# A Helical Minibinder Against a Blue Copper Domain

The starting design was a 63-residue minibinder that laid three helices against a site, made mostly of loops, on a bacterial blue (type 1) copper domain-containing protein. Every structure and outcome described here was computed, and none was measured in a laboratory.

Target sequence: MRKFGRMGWVFPGLLLAAPLAAQGSGPAAELEPATIEVRMVDKGPTRFVFEPADIQVRPGDRVVWVQAGVMPHNVEFTEGPPEFAIAGVPASPFLTMKGQRWELVIDERFEAGRYAYICTPHVAMGMRGTIEVLDGSK

Starting binder sequence: MDEVFEFFNKMTPEEVEELLKLYEGQYRLFKRLAKNSGGADRERYEEVLEMFDIYIDRLKAKQ

The two are predicted to dock like this:
């Protein structure tokens, strides 16, 4: 190299200092789609909930709803950003048996923004949830 | 093993009555929605009504 001797290419202290705390799988975890589990819970005789009710996801993540109780539950999207086509995400079937699952990949149908959904039969009993799809460009 | 039956067996008579009233109210709502809808929306509401019929009957039997 005839004239590039800038020390900006060499940060040995930063390289040596950062890695021990980050020995974990942070970069690898960010490259893999995450799976976020939401439980559908019979919280009481007249109380039915999604747990967690509010989640944040990135494009490509998978959301899995799991029937954790015995009363019939589904997932029906009711709100989203202006470009969201609710008809493009049909309501889930009813999950009537403990351990039944329904999955949704946060694909191109889901632009960044806030989405709301309900359990159709139990919306009057407060069974609602939200998904915040994070902006992948940020 | 009927886990719904067991769930209802753990409820007090007052809790059974409360859930039944909530379900009957929702049934009336979805009946109006189905009547005023067509196509896929109506089919979805009718599935909800069929589900409510089953569970309302079970709650009434528990009273």
């Amino acid at each position: 190299m005839r004239k590039f001797g800038r020390m900006g290419w060499v940060f040995p202290g930063l390289l040596l200092a950062a890695p021990l705390a980050a020995q974990g799988s942070g970069p690898a975890a960010e490259l893999e789609p995450a799976t976020i589990e939401v439980r559908m819970v019979d919280k009481g005789p007249t109380r039915f909930v999604f747990e967690p009710a509010d989640i944040q996801v990135r494009p490509g993540d998978r959301v899995v709803w799991v029937q954790a109780g015995v009363m019939p539950h589904n997932v029906e999207f009711t709100e989203g950003p202006p470009e969201f086509a609710i008809a493009g995400v049909p309501a889930s079937p009813f999950l009537t048996m403990k351990g039944q699952r329904w999955e949704l990949v946060i694909d191109e149908r889901f632009e960044a923004g806030r989405y709301a959904y309900i359990c159709t039969p139990h919306v009057a009993m407060g069974m609602r949830g939200t998904i915040e799809v994070l902006d992948g460009s940020k | 093993m009927d886990e719904v039956f067991e769930f209802f067996n753990k409820m007090t008579p007052e809790e059974v009555e409360e859930l039944l009233k909530l379900y009957e109210g929702q049934y009336r709502l979805f009946k109006r929605l189905a009547k005023n809808s067509g196509g896929a929306d109506r089919e979805r509401y009718e599935e909800v009504l069929e589900m409510f019929d089953i569970y309302i009957d079970r709650l009434k039997a528990k009273q």

In the binder's first helix, Phe7 and Phe8 met target Met71, while Glu3 and Val4 met target Val70. The second helix ran from target Pro45 and Thr46 toward the loop spanning Thr120 to Met125, where binder Tyr23 hydrogen-bonded to target His122. The third covered target Pro72, Phe94 and Pro121, and its Arg44 formed a salt bridge with target Glu76.

Each mutant was built on, and compared with, the best design so far, called the incumbent.

## L19R and Y55F

Binder Leu19 rested against target Thr46, and binder Tyr55 against target Met71 and Pro72. The L19R and Y55F mutant was flagged with lower predicted affinity and was set aside.

It docked differently, with Arg19 touching target Val70 and hydrogen-bonding to the Thr96 backbone, and Phe55 meeting target Pro72, Phe94 and Thr96. A long, charged side chain may have suited the leucine site poorly, although the pairing left the cause uncertain.

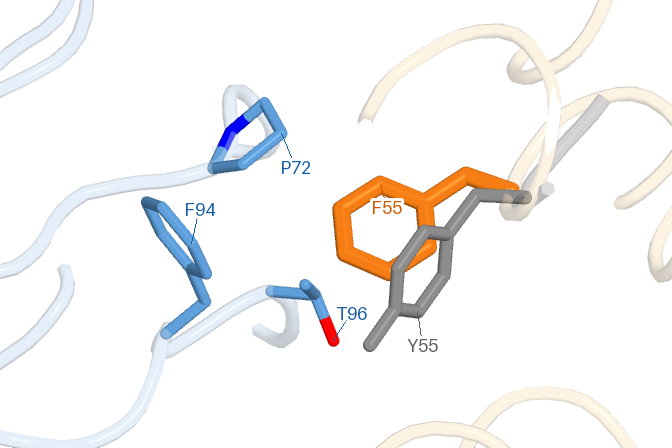
Y55F, with the old binder laid onto the new pose, showing the old side chain in gray, the new one in orange and target Pro72, Phe94 and Thr96 in blue. Here and below, any dashes link polar atoms that lie close in one sampled model; the text goes by what most predictions agree on, which may be fewer bonds.

## E15M

Glu15, in the binder's second helix, lay against target Pro45. Engineered into the incumbent, E15M greatly loosened predicted binding.

The mutant could not be placed reliably on the target. Methionine kept a long side chain but lacked the carboxylate, whose possible importance was not explained by a contact with proline.

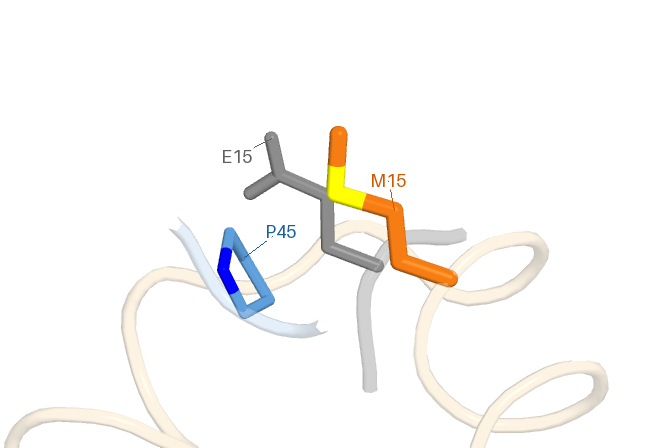
E15M beside target Pro45.

## E3I and Q26F

Binder Glu3 touched target Val70, and binder Gln26 touched target Ala124. With E3I and Q26F, the binder was expected to bind far less tightly.

No dependable arrangement of the complex emerged. Both substitutions replaced polar side chains with bulky hydrophobic ones, and either could have been responsible.

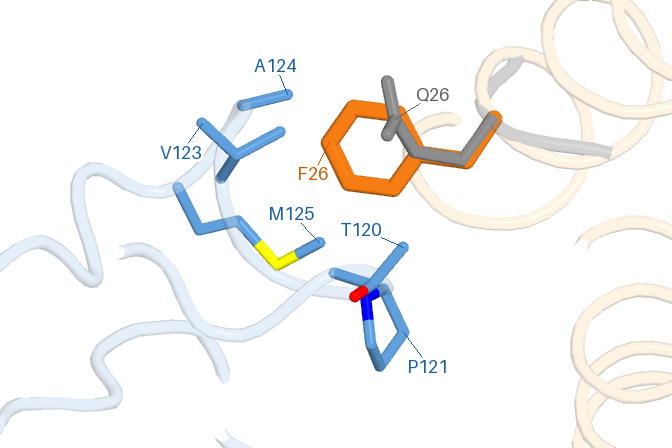
Q26F, laid onto the earlier design's pose, with target Thr120, Pro121, Val123, Ala124 and Met125.

## E18D and Y23I

Binder Glu18 contacted target Thr46, while binder Tyr23 lay against target Met71, Met125 and its hydrogen-bond partner His122. Once edited by E18D and Y23I, the binder was predicted to hold the target less strongly.

Asp18 only grazed target Thr46, and Ile23 retained only target Met71. The binder shifted: its Gln26 took up a hydrogen bond to target His122, but its Phe7 left target Asp42 and Met71. Losing the tyrosine ring and hydroxyl was a plausible cause, though the shorter acid may have contributed.

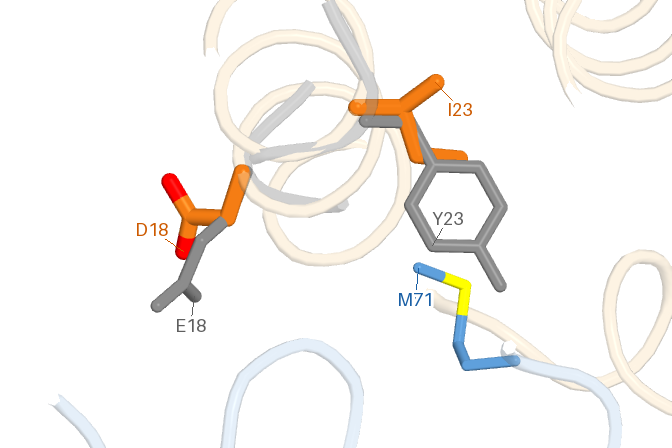
Y23I and E18D with target Met71, the old binder laid onto the new pose.

## F30I

The starting design was still the incumbent, and its second-helix Phe30 leaned on target Thr120. Predicted affinity rose with F30I, and this mutant became the incumbent.

Ile30 merely brushed target Thr120 and Pro121. However, binder Tyr45 now reached target Thr120 and hydrogen-bonded to target Glu76. Binder Val4 moved from target Val70 to Met71, which binder Tyr23 no longer touched. Removing the ring probably made room for the third helix to engage, so the benefit seemed indirect.

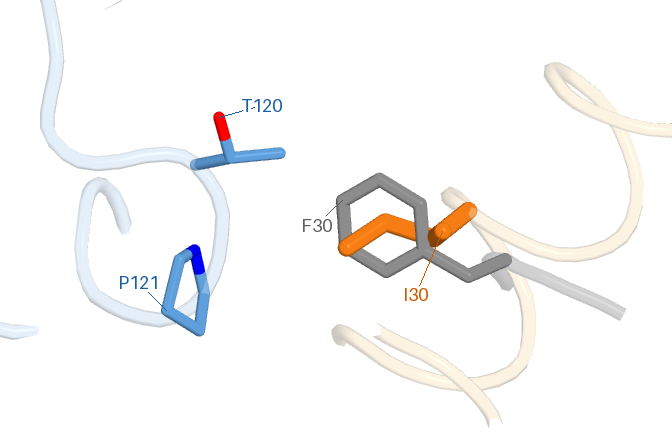
F30I beside target Thr120 and Pro121.

## Q26R and Y55F

In the new incumbent, Gln26 touched target Pro121 and hydrogen-bonded to the Thr120 backbone, while binder Tyr55 met target Pro72. Introduced together, Q26R and Y55F tightened predicted binding, and both were carried forward with F30I.

Arg26 kept the glutamine's interactions and extended to target Val123. Phe55 covered target Met71 as well as Pro72. Arginine can donate hydrogen bonds while its long stem lies against nonpolar groups, and phenylalanine suits a methionine and proline surface, so either could have supplied the gain. Y55F had also appeared in the weaker L19R mutant, but was never tested alone.

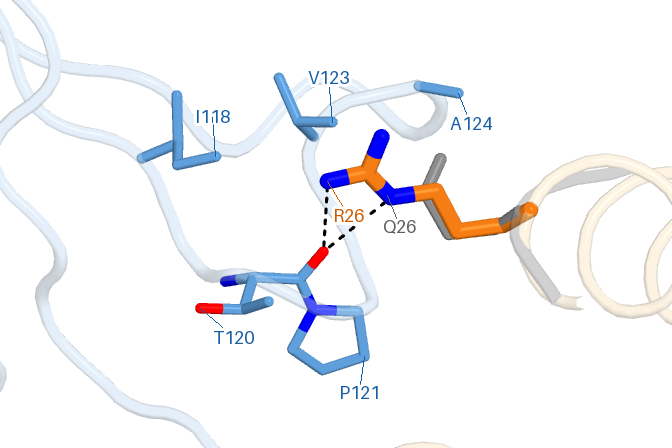
Q26R among target Ile118, Thr120, Pro121, Val123 and Ala124.

## E24Q

Glu24, in the binder's second helix, made no lasting contact with the target. With E24Q, the binder was expected to bind about as tightly, and the incumbent stood.

Gln24 also stayed clear of the target, which probably explained why removing the charge mattered little.

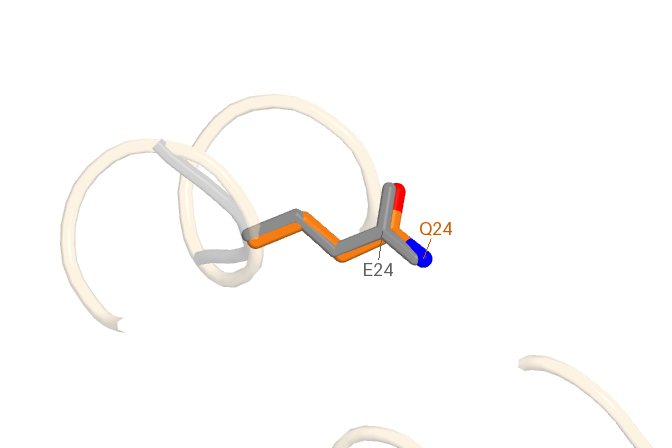
E24Q, with no target residue near enough to be drawn.

## E47L

Glu47, in the incumbent's third helix, lay against target Phe94. When edited by E47L, the binder was predicted to bind far less strongly.

Leu47 found no stable partner on the target. Binder Phe7, Arg44 and Tyr45 also lost their packing against target Asp42, Glu76 and Thr120, respectively. Leucine might seem a natural neighbor for an aromatic ring, but its branched shape may have lacked the necessary reach.

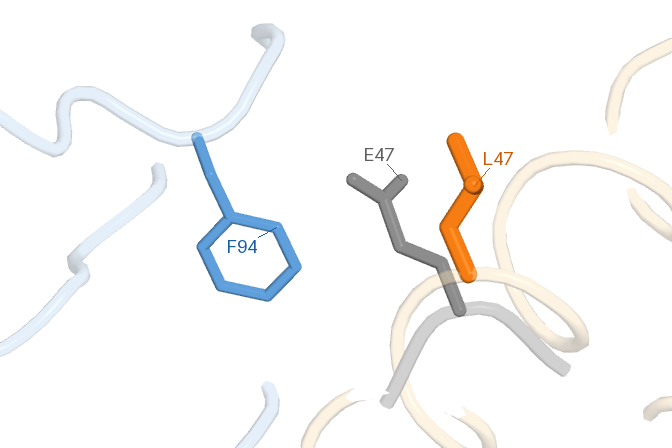
E47L with target Phe94.

## F7Y and R44Y

Binder Phe7 nestled among target Asp42, Pro45, Phe48, Val70 and Met71. Binder Arg44 touched target Ala91 and formed the salt bridge with Glu76. The F7Y and R44Y mutant registered a large drop in predicted affinity.

Tyr7 lost target Asp42 but hydrogen-bonded to the Gly44 backbone, and Tyr44 hydrogen-bonded to target Asn74 and the Ser92 backbone. The salt bridge disappeared, and binder Tyr45, Glu47 and Val48 each lost packing. The new hydrogen bonds apparently did not repay these losses, although neither substitution could be blamed alone.

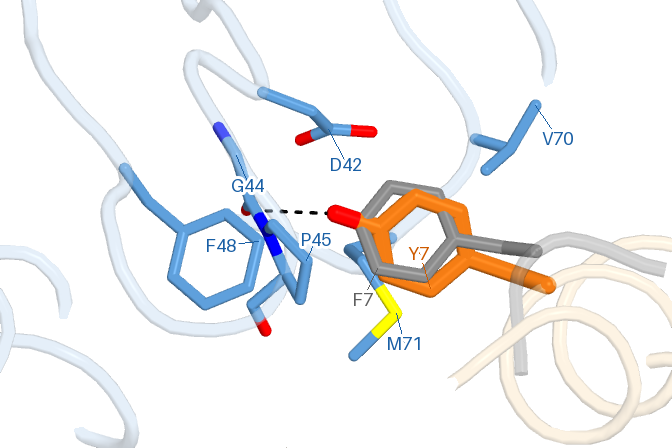
F7Y among target Asp42, Gly44, Pro45, Phe48, Val70 and Met71.

## V48A

Val48, in the binder's third helix, sat between target Phe94, Thr120 and Pro121. Built into the incumbent, V48A sharply weakened modelled binding.

Ala48 scarcely reached target Phe94 and Thr120, and binder Tyr45 lost its contact with that threonine. Removing the valine's methyl groups probably left a gap in a closely fitted patch.

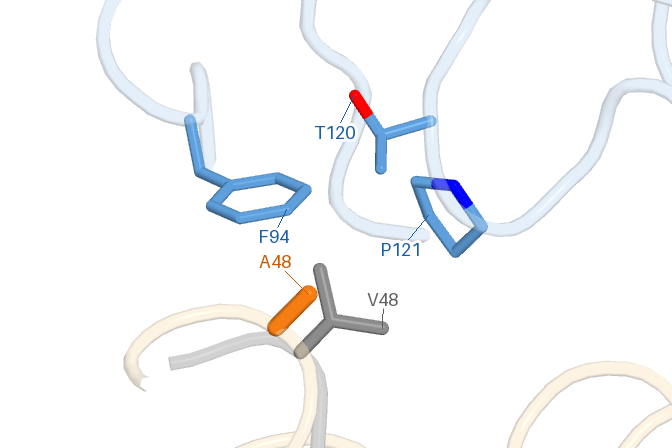
V48A with target Phe94, Thr120 and Pro121.

## L19H

Binder Leu19 still rested on target Thr46. With L19H, the binder was expected to bind much less tightly.

No trustworthy docking was obtained. Together with the earlier arginine mutant, this suggested that the site favored a compact aliphatic side chain over a polar one.

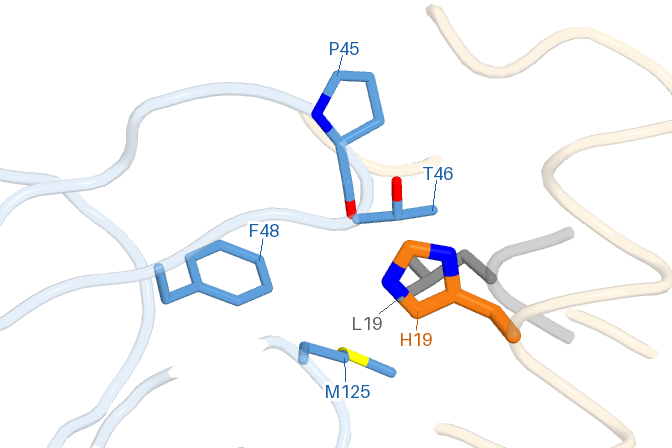
L19H near target Pro45, Thr46, Phe48 and Met125.

## E50D and F52L

In the binder's third helix, Glu50 had no consistent target partner, and Phe52 touched target Pro121. Edited by E50D and F52L, the binder was predicted to bind about as strongly, and neither substitution was kept.

Asp50 stayed off the target, Leu52 only skimmed target Pro121, and binder Arg26 lost its packing on that proline. The aromatic ring therefore seemed dispensable, at least in this pairing.

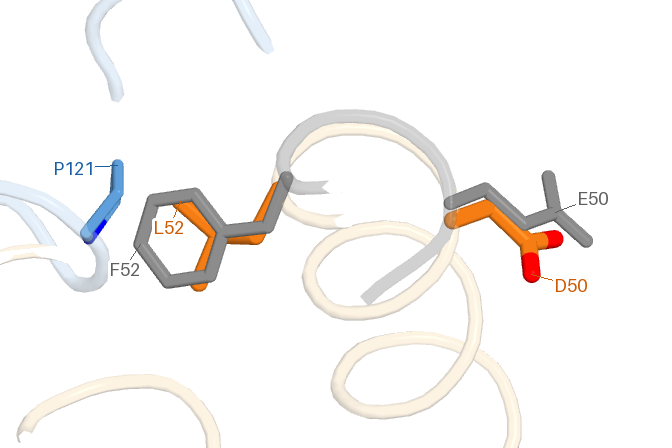
F52L and E50D with target Pro121.

## I30E

Binder Ile30 made only glancing contact with target Thr120. For the I30E mutant, predicted affinity went down.

Glu30 touched that threonine just as lightly. Binder Leu19 and Glu47 gained target Met125 and Pro93, respectively, but binder Arg26 lost packing against target Pro121 and Val123, as did binder Arg44 against target Glu76. The added negative charge may have drawn these arginines out of position.

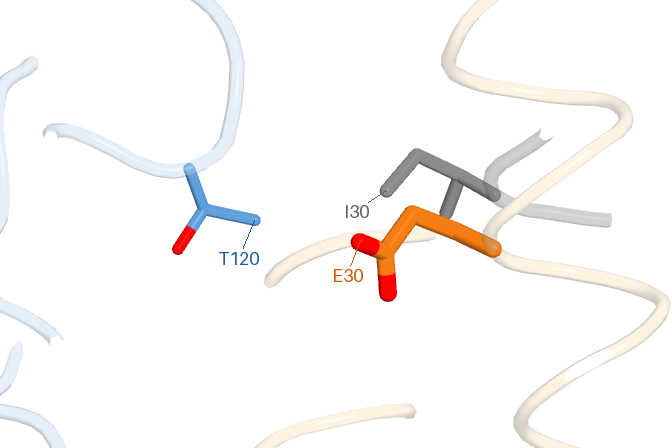
I30E beside target Thr120.

## E18S and L19W

Binder Glu18 and Leu19 both lay against target Thr46. Engineered into the incumbent, E18S and L19W severely loosened predicted binding.

The binder's position became uncertain. Tryptophan may have been too large for the leucine site, but the loss of the glutamate could also have mattered.

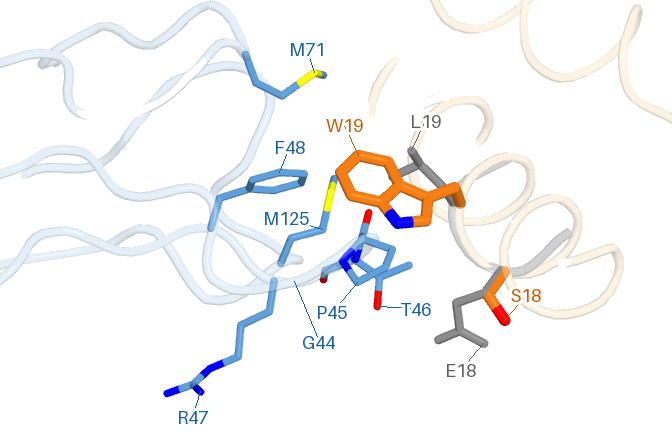
L19W and E18S, laid onto the earlier design's pose, with target Gly44 through Phe48, Met71 and Met125.

## E47Y

Binder Glu47 remained in contact with target Phe94. With E47Y, the binder was expected to bind roughly as tightly, so the incumbent was retained.

Tyr47 preserved the contact that leucine had lost. Reaching target Phe94 thus appeared to matter more here than carrying a negative charge.

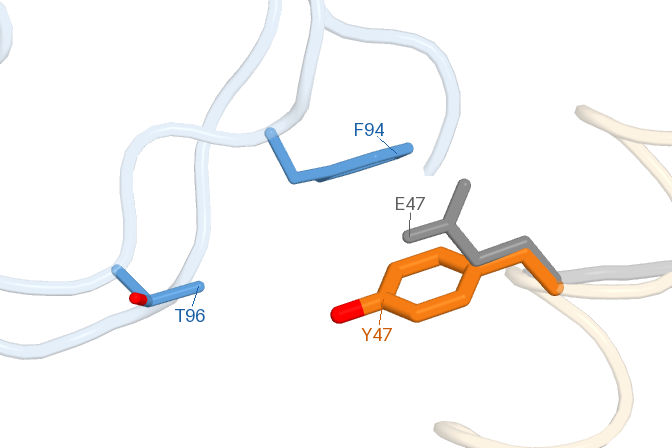
E47Y with target Phe94 and Thr96.

## E15Q

Binder Glu15 still touched target Pro45. After the E15Q substitution, the binder was predicted to bind far less strongly.

As with methionine, no reliable complex emerged. Because glutamine nearly matches glutamate in shape, the two results pointed to the negative charge, although the contacts did not reveal its role.

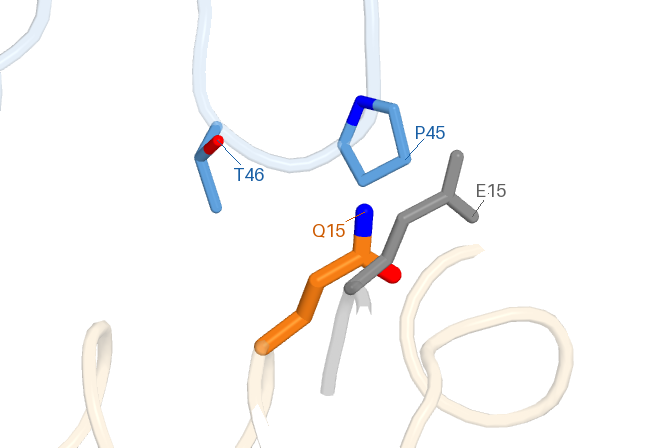
E15Q beside target Pro45 and Thr46.

## The Design with Q26R, F30I and Y55F

The best design overall carried Q26R, F30I and Y55F. It was predicted to bind far better than the starting design, and its interface was modelled with confidence.

Final binder sequence: MDEVFEFFNKMTPEEVEELLKLYEGRYRLIKRLAKNSGGADRERYEEVLEMFDIFIDRLKAKQ

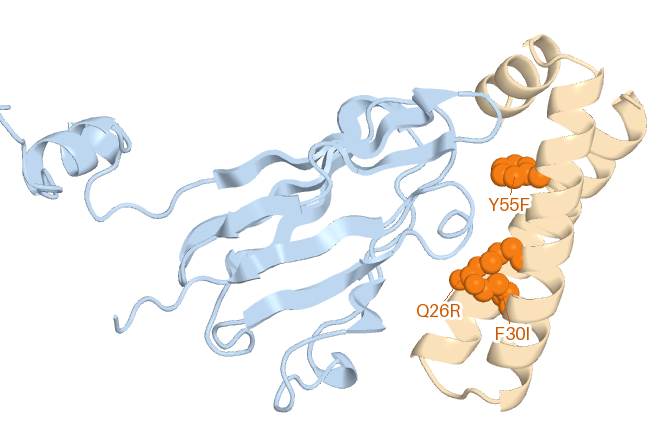
The whole final complex, with the target pale blue, the binder pale orange and the Q26R, F30I and Y55F side chains as orange spheres.

## What the Target Wanted

The predictions favored closely fitted nonpolar side chains: binder Val48 against target Phe94, Thr120 and Pro121, and binder Leu19 against target Thr46. They also favored glutamate at binder position 15, isoleucine over phenylalanine or glutamate at 30, and a side chain at 47 that reached target Phe94, as glutamate and tyrosine did.

On the less direct evidence of paired substitutions, they favored phenylalanines at binder positions 7 and 55 around target Met71, along with polar anchors from binder Tyr23 to target His122, binder Arg26 to the target Thr120 backbone, and binder Arg44 to target Glu76.

Binder positions 24, 50 and 52 tolerated the conservative substitutions tried. The changes to avoid, by prediction, were neutralizing Glu15, shrinking Val48, placing leucine at 47 or an acid at 30, and putting a polar or bulky side chain at 19.